# Design review: a nanobody against a lipocalin-like protein

The target was a lipocalin-like domain-containing protein from Chitinophagaceae, possibly a single domain of it.

Target sequence: MKHTFPFLLAALLLLAITSCSKSDDERGASTAVATSLRSGTWRVTTYSDNGADETTDFNSFTFIFTNSGTVTATNSILTANGTWSTGIDDSKHKLNLNFSSPAFFSEISEDWEIVSQSSTQVSLRHVSGGSGEIDLLVFQKN

The site comprised helix residues Thr56, Asp57, Ala103 and Phe104, strand residues Asn75 and Leu78, and loop residues Glu54, Asn59, Ser60, Phe61, Ser76, Ile77 and Pro102.

Starting nanobody (VHH): DVQLVESGGGLVQPGGSLRLSCAASESISRIPYVAWYRQGPGEQRELVAVIEIDGSTNYADSVKGRFTISRDNAKNMVYLLMSNLRPEDTAVYYCNRDPNSPWGQGTQVTVSS

Modelled complex:
Amino acid sequence: MKHTFPFLLAALLLLAITSCSKSDDERGASTAVATSLRSGTWRVTTYSDNGADETTDFNSFTFIFTNSGTVTATNSILTANGTWSTGIDDSKHKLNLNFSSPAFFSEISEDWEIVSQSSTQVSLRHVSGGSGEIDLLVFQKN
Amino acid sequence: DVQLVESGGGLVQPGGSLRLSCAASESISRIPYVAWYRQGPGEQRELVAVIEIDGSTNYADSVKGRFTISRDNAKNMVYLLMSNLRPEDTAVYYCNRDPNSPWGQGTQVTVSS
Repeated sequence: MKHTFPFLLAALLLLAITSCSKSDDERGASTAVATSLRSGTWRVTTYSDNGADETTDFNSFTFIFTNSGTVTATNSILTANGTWSTGIDDSKHKLNLNFSSPAFFSEISEDWEIVSQSSTQVSLRHVSGGSGEIDLLVFQKN
Repeated sequence: DVQLVESGGGLVQPGGSLRLSCAASESISRIPYVAWYRQGPGEQRELVAVIEIDGSTNYADSVKGRFTISRDNAKNMVYLLMSNLRPEDTAVYYCNRDPNSPWGQGTQVTVSS
């Protein structure tokens, strides 16, 4: 008499979908900038609007970047309030700034490409899509 | 750099009025803000009024309702209209475009009976 063993083990096919999205921790520059900016206070040492040096519009302000994504800039006369974030967009490391007031802070309220960075300096540029105009912005830690 | 020159000071009686002028060497239509300051005898320089490029204004509490800051972009001028002047308004008045810019010579206002 032959015994037949039925296979009783239904193989649970676990489809492990290994979908890894890269995080900001893997990219370096945008993560490093975010870490640096959260520490201490900062000032503008360069602002160039398509080659025109307008640094004096901003260099009297002290900037504070919070972990919650707010930024304030103050001098003895005015206070500017805004938001900031970092990330990668179109394979570029970005610092995003968006100031709600005063109105002239709209000039630095851009999606800035991070050109270089250290623990004490962040160098940024922005290229206007239609015109190709180049703006430069440099933060220096106080 | 933009140069700012103050004028229009003088001797006035209490309750009187003066208009100070701040003349710019270049167009003020691109200057984000201009402020008036004053320095009384033995005092530190203090902010009096500010006008922003969009026309927004702010005043020190000691001058609210008596002083009016204005700008005329066509003339490259910023004005401080001072009304109901008091002896404590006696000071050298300065205009400046930001706290880090060099100070001008100022213009003397003397309120005396």

Numbering is sequential along each chain and follows no antibody scheme. Every structure and binding outcome here came from computation, not measurement. Each trial mutated the parent sequence, meaning the best nanobody up to that point.

## Trial 1

The nanobody received tyrosine in place of Pro32, isoleucine in place of Asp98 and valine in place of Pro99. Pro32 (CDR1) had rested on target Asp57 and Phe104. In CDR3, Asp98 had grazed target Thr56 and Ser60, while Pro99 lay against target Ser60, Asn75 and Ile77.

Incorporating these mutations sharply reduced predicted affinity. No reliable pose emerged, though losing two rigid prolines may have loosened the binding loops.

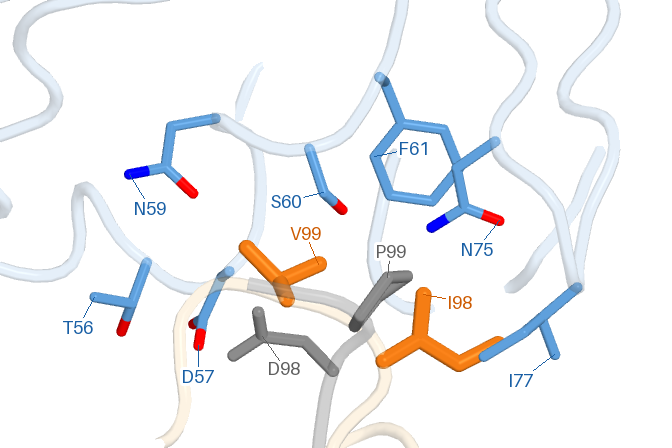
Valine in place of Pro99 and isoleucine in place of Asp98, overlaid on the parent pose near target Ser60 and Ile77, with old side chains gray, new ones orange and target residues blue. These views use one predicted model apiece and draw its polar contacts as dashes; the text counts only contacts that most of the models share.

## Trial 2

This variant had glutamate in place of Pro32, serine in place of Arg97 and alanine in place of Pro99. Both prolines were interface residues, whereas Arg97 (CDR3) had only brushed target Thr56 and Asp57.

As a result, much of the modelled affinity was lost, and the pose was uncertain. Glutamate may have been repelled by target Asp57, but its effect was not isolated.

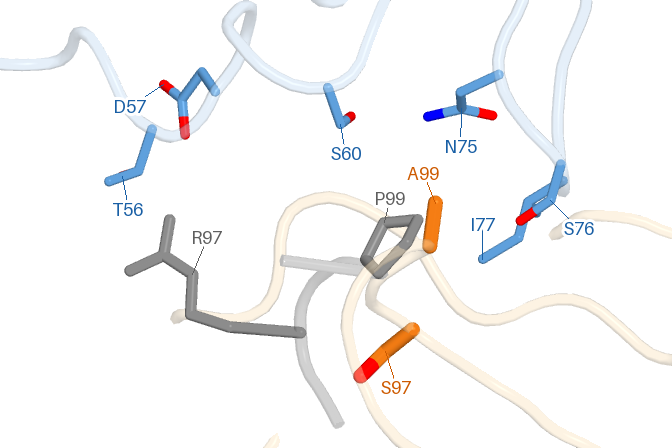
Alanine in place of Pro99 and serine in place of Arg97, with target Asp57 and Ile77.

## Trial 3

Lysine went in place of Asn58 (CDR2), which had no stable contact, and threonine in place of Asp98, at the fringe of target Thr56 and Ser60.

Next to the parent sequence, this variant was predicted to bind better, and it became the new parent. Lys58 hydrogen-bonded to the backbone of target Ile77, Thr98 made only light contacts, and binder Asn100 settled against target Ser60. The hydrogen bond may have helped, as may removing a negative charge near an acidic surface.

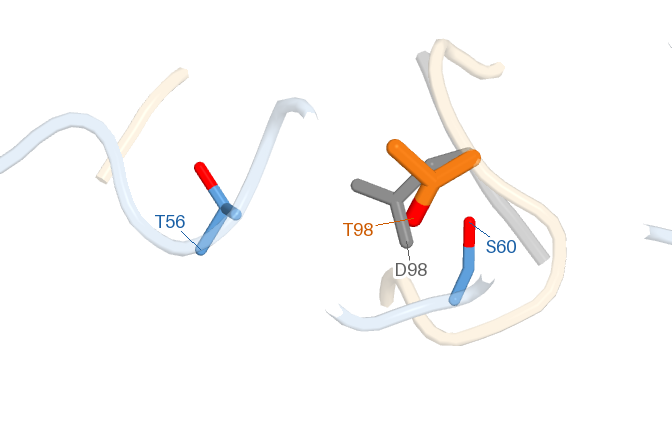
Threonine in place of Asp98, with target Thr56 and Ser60.

## Trial 4

The mutations were leucine in place of Val50 (CDR2) and serine in place of Pro99. Both old residues had packed against target Ile77.

The mutant's computed binding was greatly diminished. Without a trustworthy pose, contacts could not show which mutation was responsible.

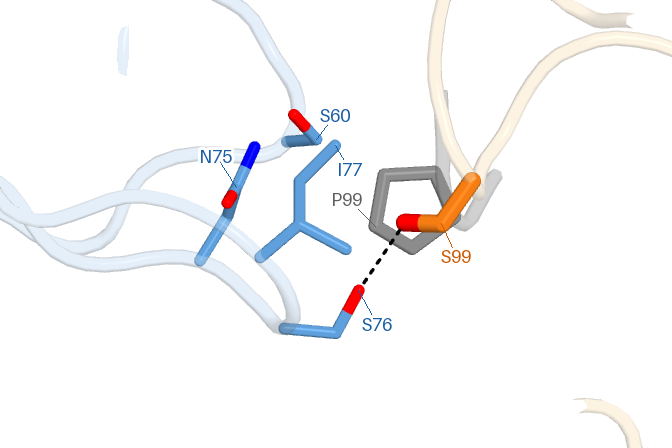
Serine in place of Pro99, with target Ser60, Asn75 and Ile77.

## Trial 5

Histidine was put in place of Arg30, glycine in place of Val50 and alanine in place of Pro99. Arg30 (CDR1) had formed a salt bridge with target Glu54, and the others had touched target Ile77.

The bottom line was far poorer predicted binding, with no dependable pose. Losing both a charge pair and nonpolar packing was a plausible cause.

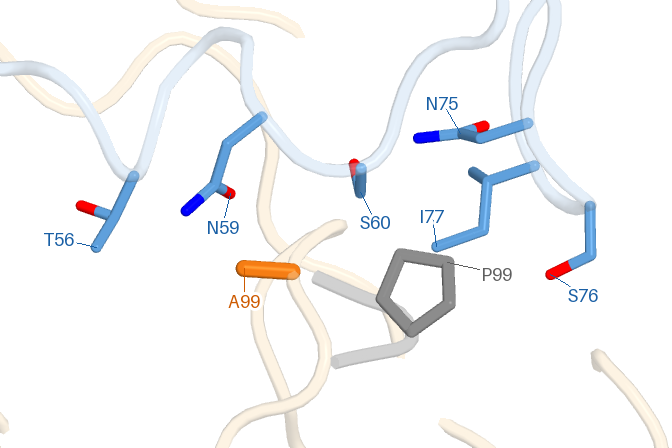
Alanine in place of Pro99, overlaid on the parent pose near target Ser60, Asn75 and Ile77.

## Trial 6

Valine in place of Pro32, which sat on target Asp57 and Phe104, accompanied serine in place of Pro99, which sat on target Ser60, Asn75 and Ile77.

Incorporating the pair cut expected affinity steeply. Val32 kept the old contacts, but Ser99 merely skimmed target Ser60 and Ser76. That pointed toward lost packing at position 99, without clearing valine.

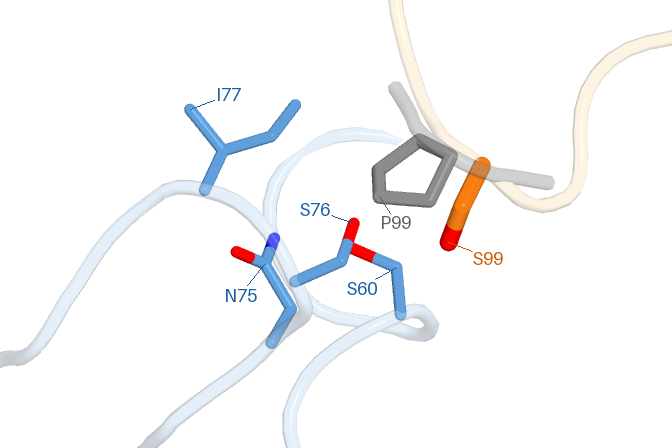
Serine in place of Pro99, with target Ser60, Ser76 and Ile77.

## Trial 7

This trial combined alanine in place of Pro32, asparagine in place of Asp54 and proline in place of Arg97. Pro32 had contacted target Asp57 and Phe104, Asp54 (CDR2) had grazed target Ala103, and in this parent Arg97 formed a salt bridge with target Asp57.

These changes cost much of the predicted affinity. The pose was unresolved, but proline could not have preserved the salt bridge.

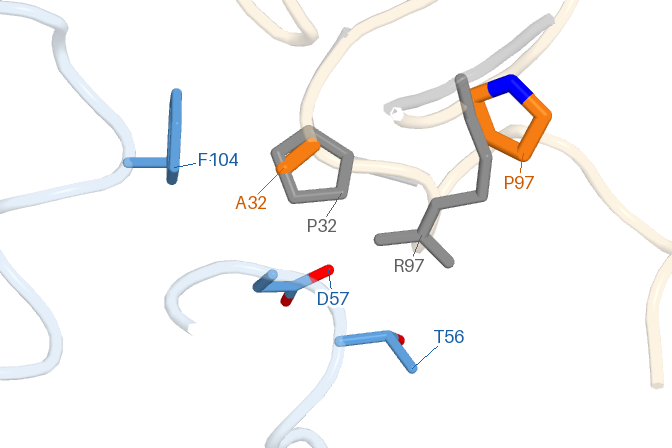
Alanine in place of Pro32 and proline in place of Arg97, with target Asp57 and Phe104.

## Trial 8

Tryptophan went in place of Asp54, beside target Ala103, and tyrosine in place of Arg97, the charge partner of target Asp57.

Compared with the parent sequence, the variant was modelled to bind far worse and could not be placed reliably. The missing positive charge or the added aromatic bulk could have been responsible.

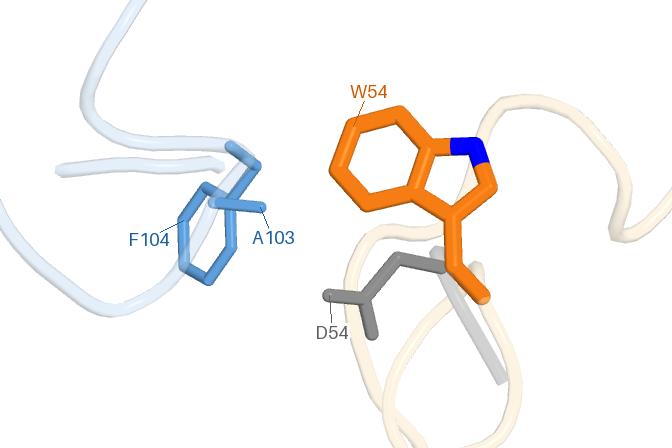
Tryptophan in place of Asp54, with target Ala103 and Phe104.

## Trial 9

The nanobody took aspartate in place of Ser56, alanine in place of Pro99 and serine in place of Asn100. Ser56 (CDR2) had lacked a consistent partner, while both CDR3 residues had touched target Ser60.

Predicted binding of this mutant fell heavily, and no clear pose formed. Smaller side chains may have weakened the CDR3 packing.

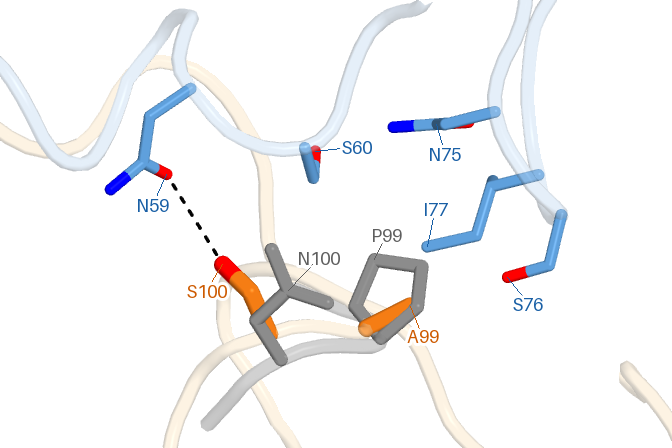
Alanine in place of Pro99 and serine in place of Asn100, with target Ser60 and Ile77.

## Trial 10

Serine was tried in place of Ile53 (CDR2), which made no lasting contact, with arginine in place of Pro99, the neighbour of target Ser60, Asn75 and Ile77.

The verdict was much poorer computed binding. The pose was uncertain, though a long, charged side chain probably fitted badly where compact proline had been.

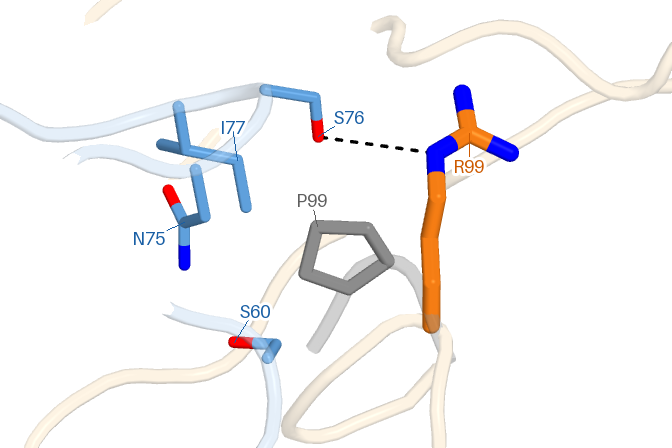
Arginine in place of Pro99, with target Ser60, Asn75 and Ile77.

## Trial 11

The mutations were alanine in place of Tyr33, aspartate in place of Ile53 and leucine in place of Asn100. Tyr33 (CDR1) had packed against target Phe61, Ile77, Leu78 and Phe104 and hydrogen-bonded to target Asn75. Ile53 had no regular partner, and Asn100 had met target Ser60.

Introducing all three greatly reduced predicted affinity and left no credible pose. Removing the well-connected tyrosine ring seemed the likeliest cause.

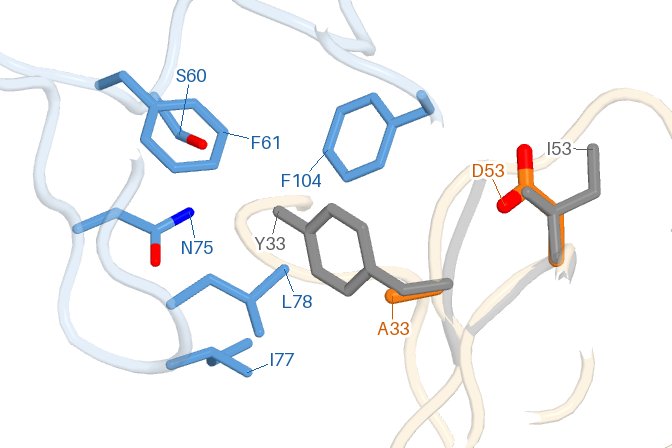
Alanine in place of Tyr33 and aspartate in place of Ile53, overlaid on the parent pose near target Ile77 and Phe104.

## Trial 12

Leucine went in place of both Val50 and Glu52, and glutamine in place of Asn100. Val50 had touched target Ile77, Glu52 (CDR2) had skimmed target Leu78, Pro102 and Ala103, and Asn100 had rested on target Ser60.

As a result, modelled affinity was gained, and this variant became the parent sequence. Leu50 reached target Ile77 and Leu78, Leu52 packed against target Leu78 and Phe104, and Gln100 stayed on target Ser60. Binder Arg97 also gained packing with target Thr56.

The leucines probably covered this hydrophobic patch better than a short valine and a charged glutamate, although no mutation was tested alone. The result also cast suspicion on Ser99 in trial 4.

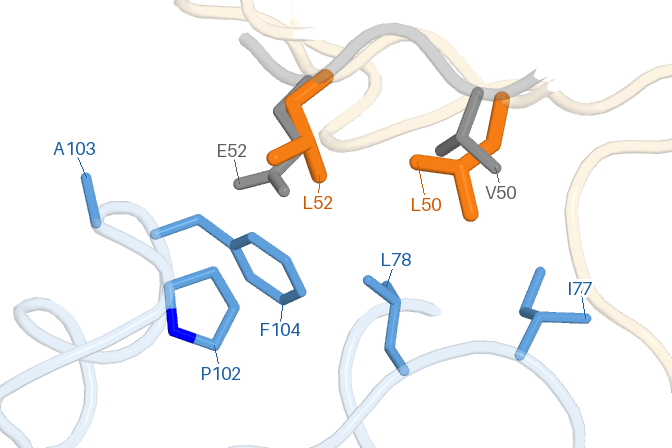
Leucine in place of both Glu52 and Val50, with target Ile77, Leu78 and Phe104.

## Trial 13

Leucine in place of Ile31 (CDR1), which had no stable contact, was paired with serine in place of Pro99, now lying against target Asn75 and Ile77.

Relative to the parent sequence, the variant was expected to bind far worse. Leu31 found no partner, and Ser99 retained only target Ile77. Binder Tyr33 lost target Phe61, while binder Arg97 exchanged packing for a hydrogen bond at target Thr56. Serine's flexibility may have unsettled CDR3.

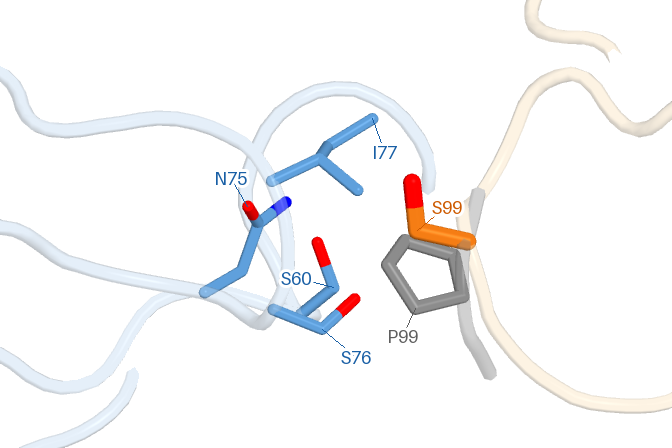
Serine in place of Pro99, with target Asn75 and Ile77.

## Trial 14

Leucine in place of Ile31 returned, with arginine in place of Ile53. Neither old residue had consistently touched the target.

The mutant's predicted binding was roughly preserved, and the parent sequence was kept. Arg53 formed a salt bridge with target Glu107 for no net benefit. Leu31 and the shifts at binder Tyr33 and Arg97 matched trial 13, suggesting that Ser99 drove that loss, unless Arg53 was compensating here.

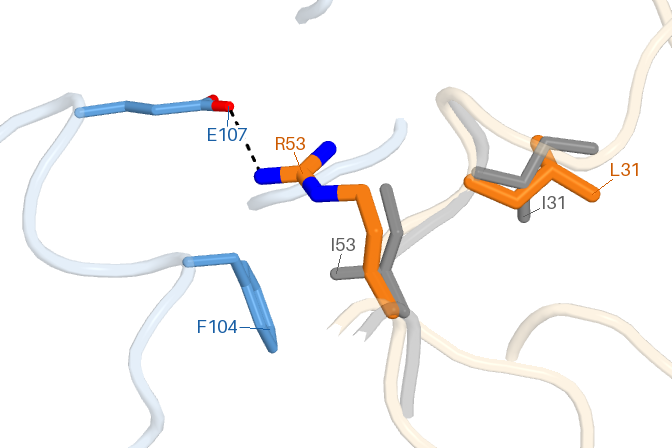
Arginine in place of Ile53 and leucine in place of Ile31, with target Phe104 and Glu107.

## Trial 15

This variant carried tryptophan in place of Tyr33 and phenylalanine in place of Leu50. Both old residues had covered target Ile77 and Leu78, and Tyr33 had hydrogen-bonded to target Ser60 and Asn75.

The upshot was far poorer modelled binding, without a convincing pose. Larger rings may have crowded the patch, and tryptophan lacked tyrosine's hydroxyl.

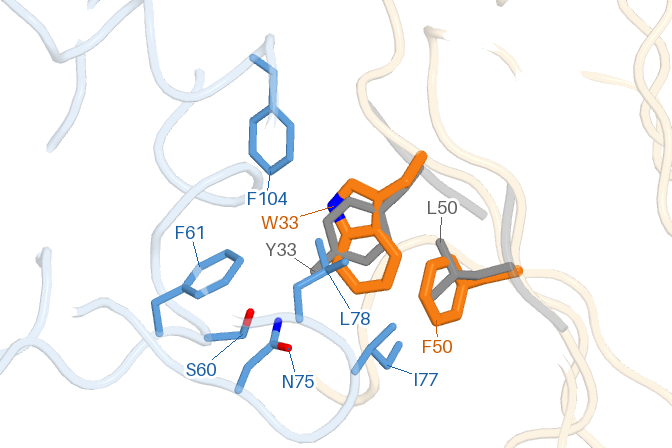
Tryptophan in place of Tyr33 and phenylalanine in place of Leu50, with target Ile77 and Leu78.

## Trial 16

Glutamine went in place of Arg30, tyrosine in place of Lys58 and leucine in place of Thr98. Arg30 had paired with target Glu54 and Asp57, Lys58 had bonded to the target Ile77 backbone, and Thr98 had brushed target Thr56 and Ser60.

Incorporating them lowered predicted affinity severely. No firm pose resulted, but losing two positive charges plausibly weakened attraction to this acidic site.

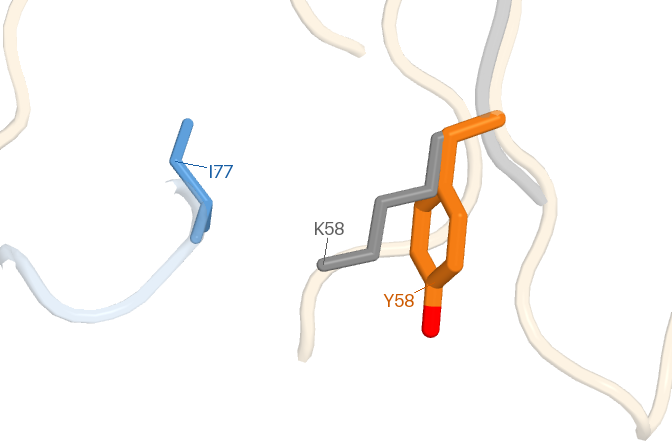
Tyrosine in place of Lys58, overlaid on the parent pose near target Ile77.

## Trial 17

Valine in place of Tyr33, proline in place of Leu50 and tyrosine in place of Pro99 all altered residues surrounding target Ile77.

With these mutations, a great deal of computed affinity was lost. Val33 kept only target Ile77 and Phe104, Pro50 kept only target Ile77, and Tyr99 moved to target Ser76. Binder Tyr37, Leu52 and Lys58 also lost contacts. A new hydrogen bond from binder Gln100 to target Asn59 apparently could not offset the thinner packing.

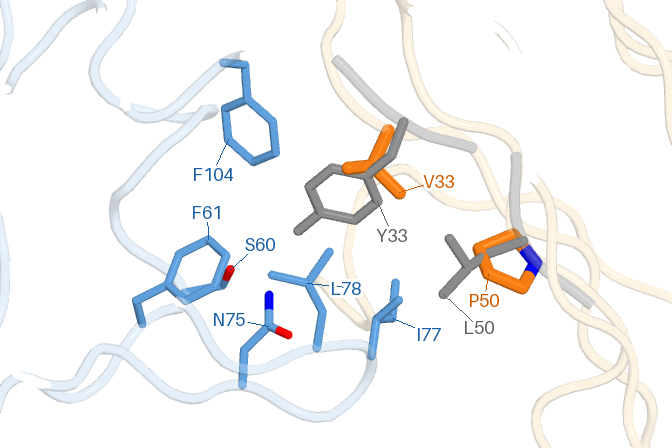
Valine in place of Tyr33 and proline in place of Leu50, with target Ile77, Leu78 and Phe104.

## Trial 18

Isoleucine went in place of Arg30 and tyrosine in place of Arg97. Both arginines had formed salt bridges with target Asp57, and Arg30 also with target Glu54.

Against the parent sequence, this variant was predicted to bind much worse. Its pose was unreliable, perhaps because neutral side chains left those carboxylates unpaired.

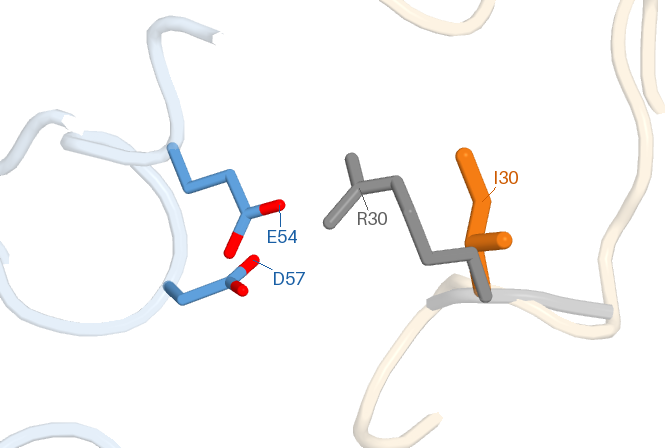
Isoleucine in place of Arg30, with target Glu54 and Asp57.

## The best design and what the target favored

The best design came from trial 12 and carried Leu50, Leu52, Lys58, Thr98 and Gln100. It was predicted to bind far better than the starting nanobody, with moderate confidence in the interface.

Final sequence: DVQLVESGGGLVQPGGSLRLSCAASESISRIPYVAWYRQGPGEQRELVALILIDGSTKYADSVKGRFTISRDNAKNMVYLLMSNLRPEDTAVYYCNRTPQSPWGQGTQVTVSS

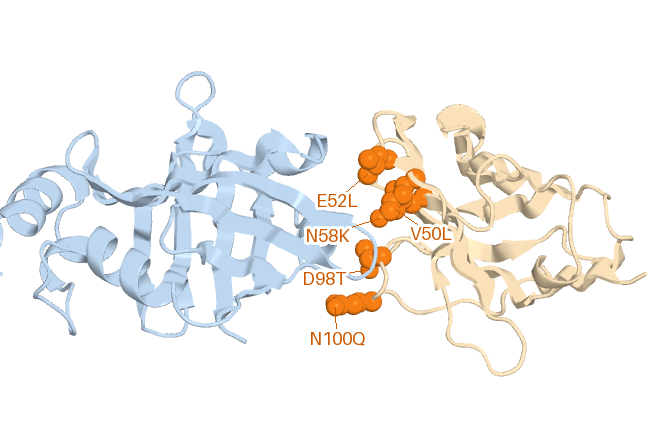
The final complex, with the target pale blue, the binder pale orange and side chains that differ from the start as orange spheres.

The predictions favored close hydrophobic cover of target Ile77, Leu78 and Phe104. Binder Tyr33 supplied both a ring and hydrogen bonds, supported by Pro32, medium-sized aliphatic side chains at positions 50 and 52, and the unmutated framework residues Tyr37 and Leu47. Around that core, they favored binder Arg30 and Arg97 facing the acidic patch of target Glu54 and Asp57, Lys58 donating a hydrogen bond to the target backbone, compact Pro99 against target Asn75 and Ile77, and neutral polar residues at 98 and 100.

The predictions argued against replacing binder Pro32 or Pro99, removing either arginine, shrinking Tyr33, or enlarging positions 33 and 50 together. Every such variant fared far worse, although mutations always came in groups, so each position's role remained an inference.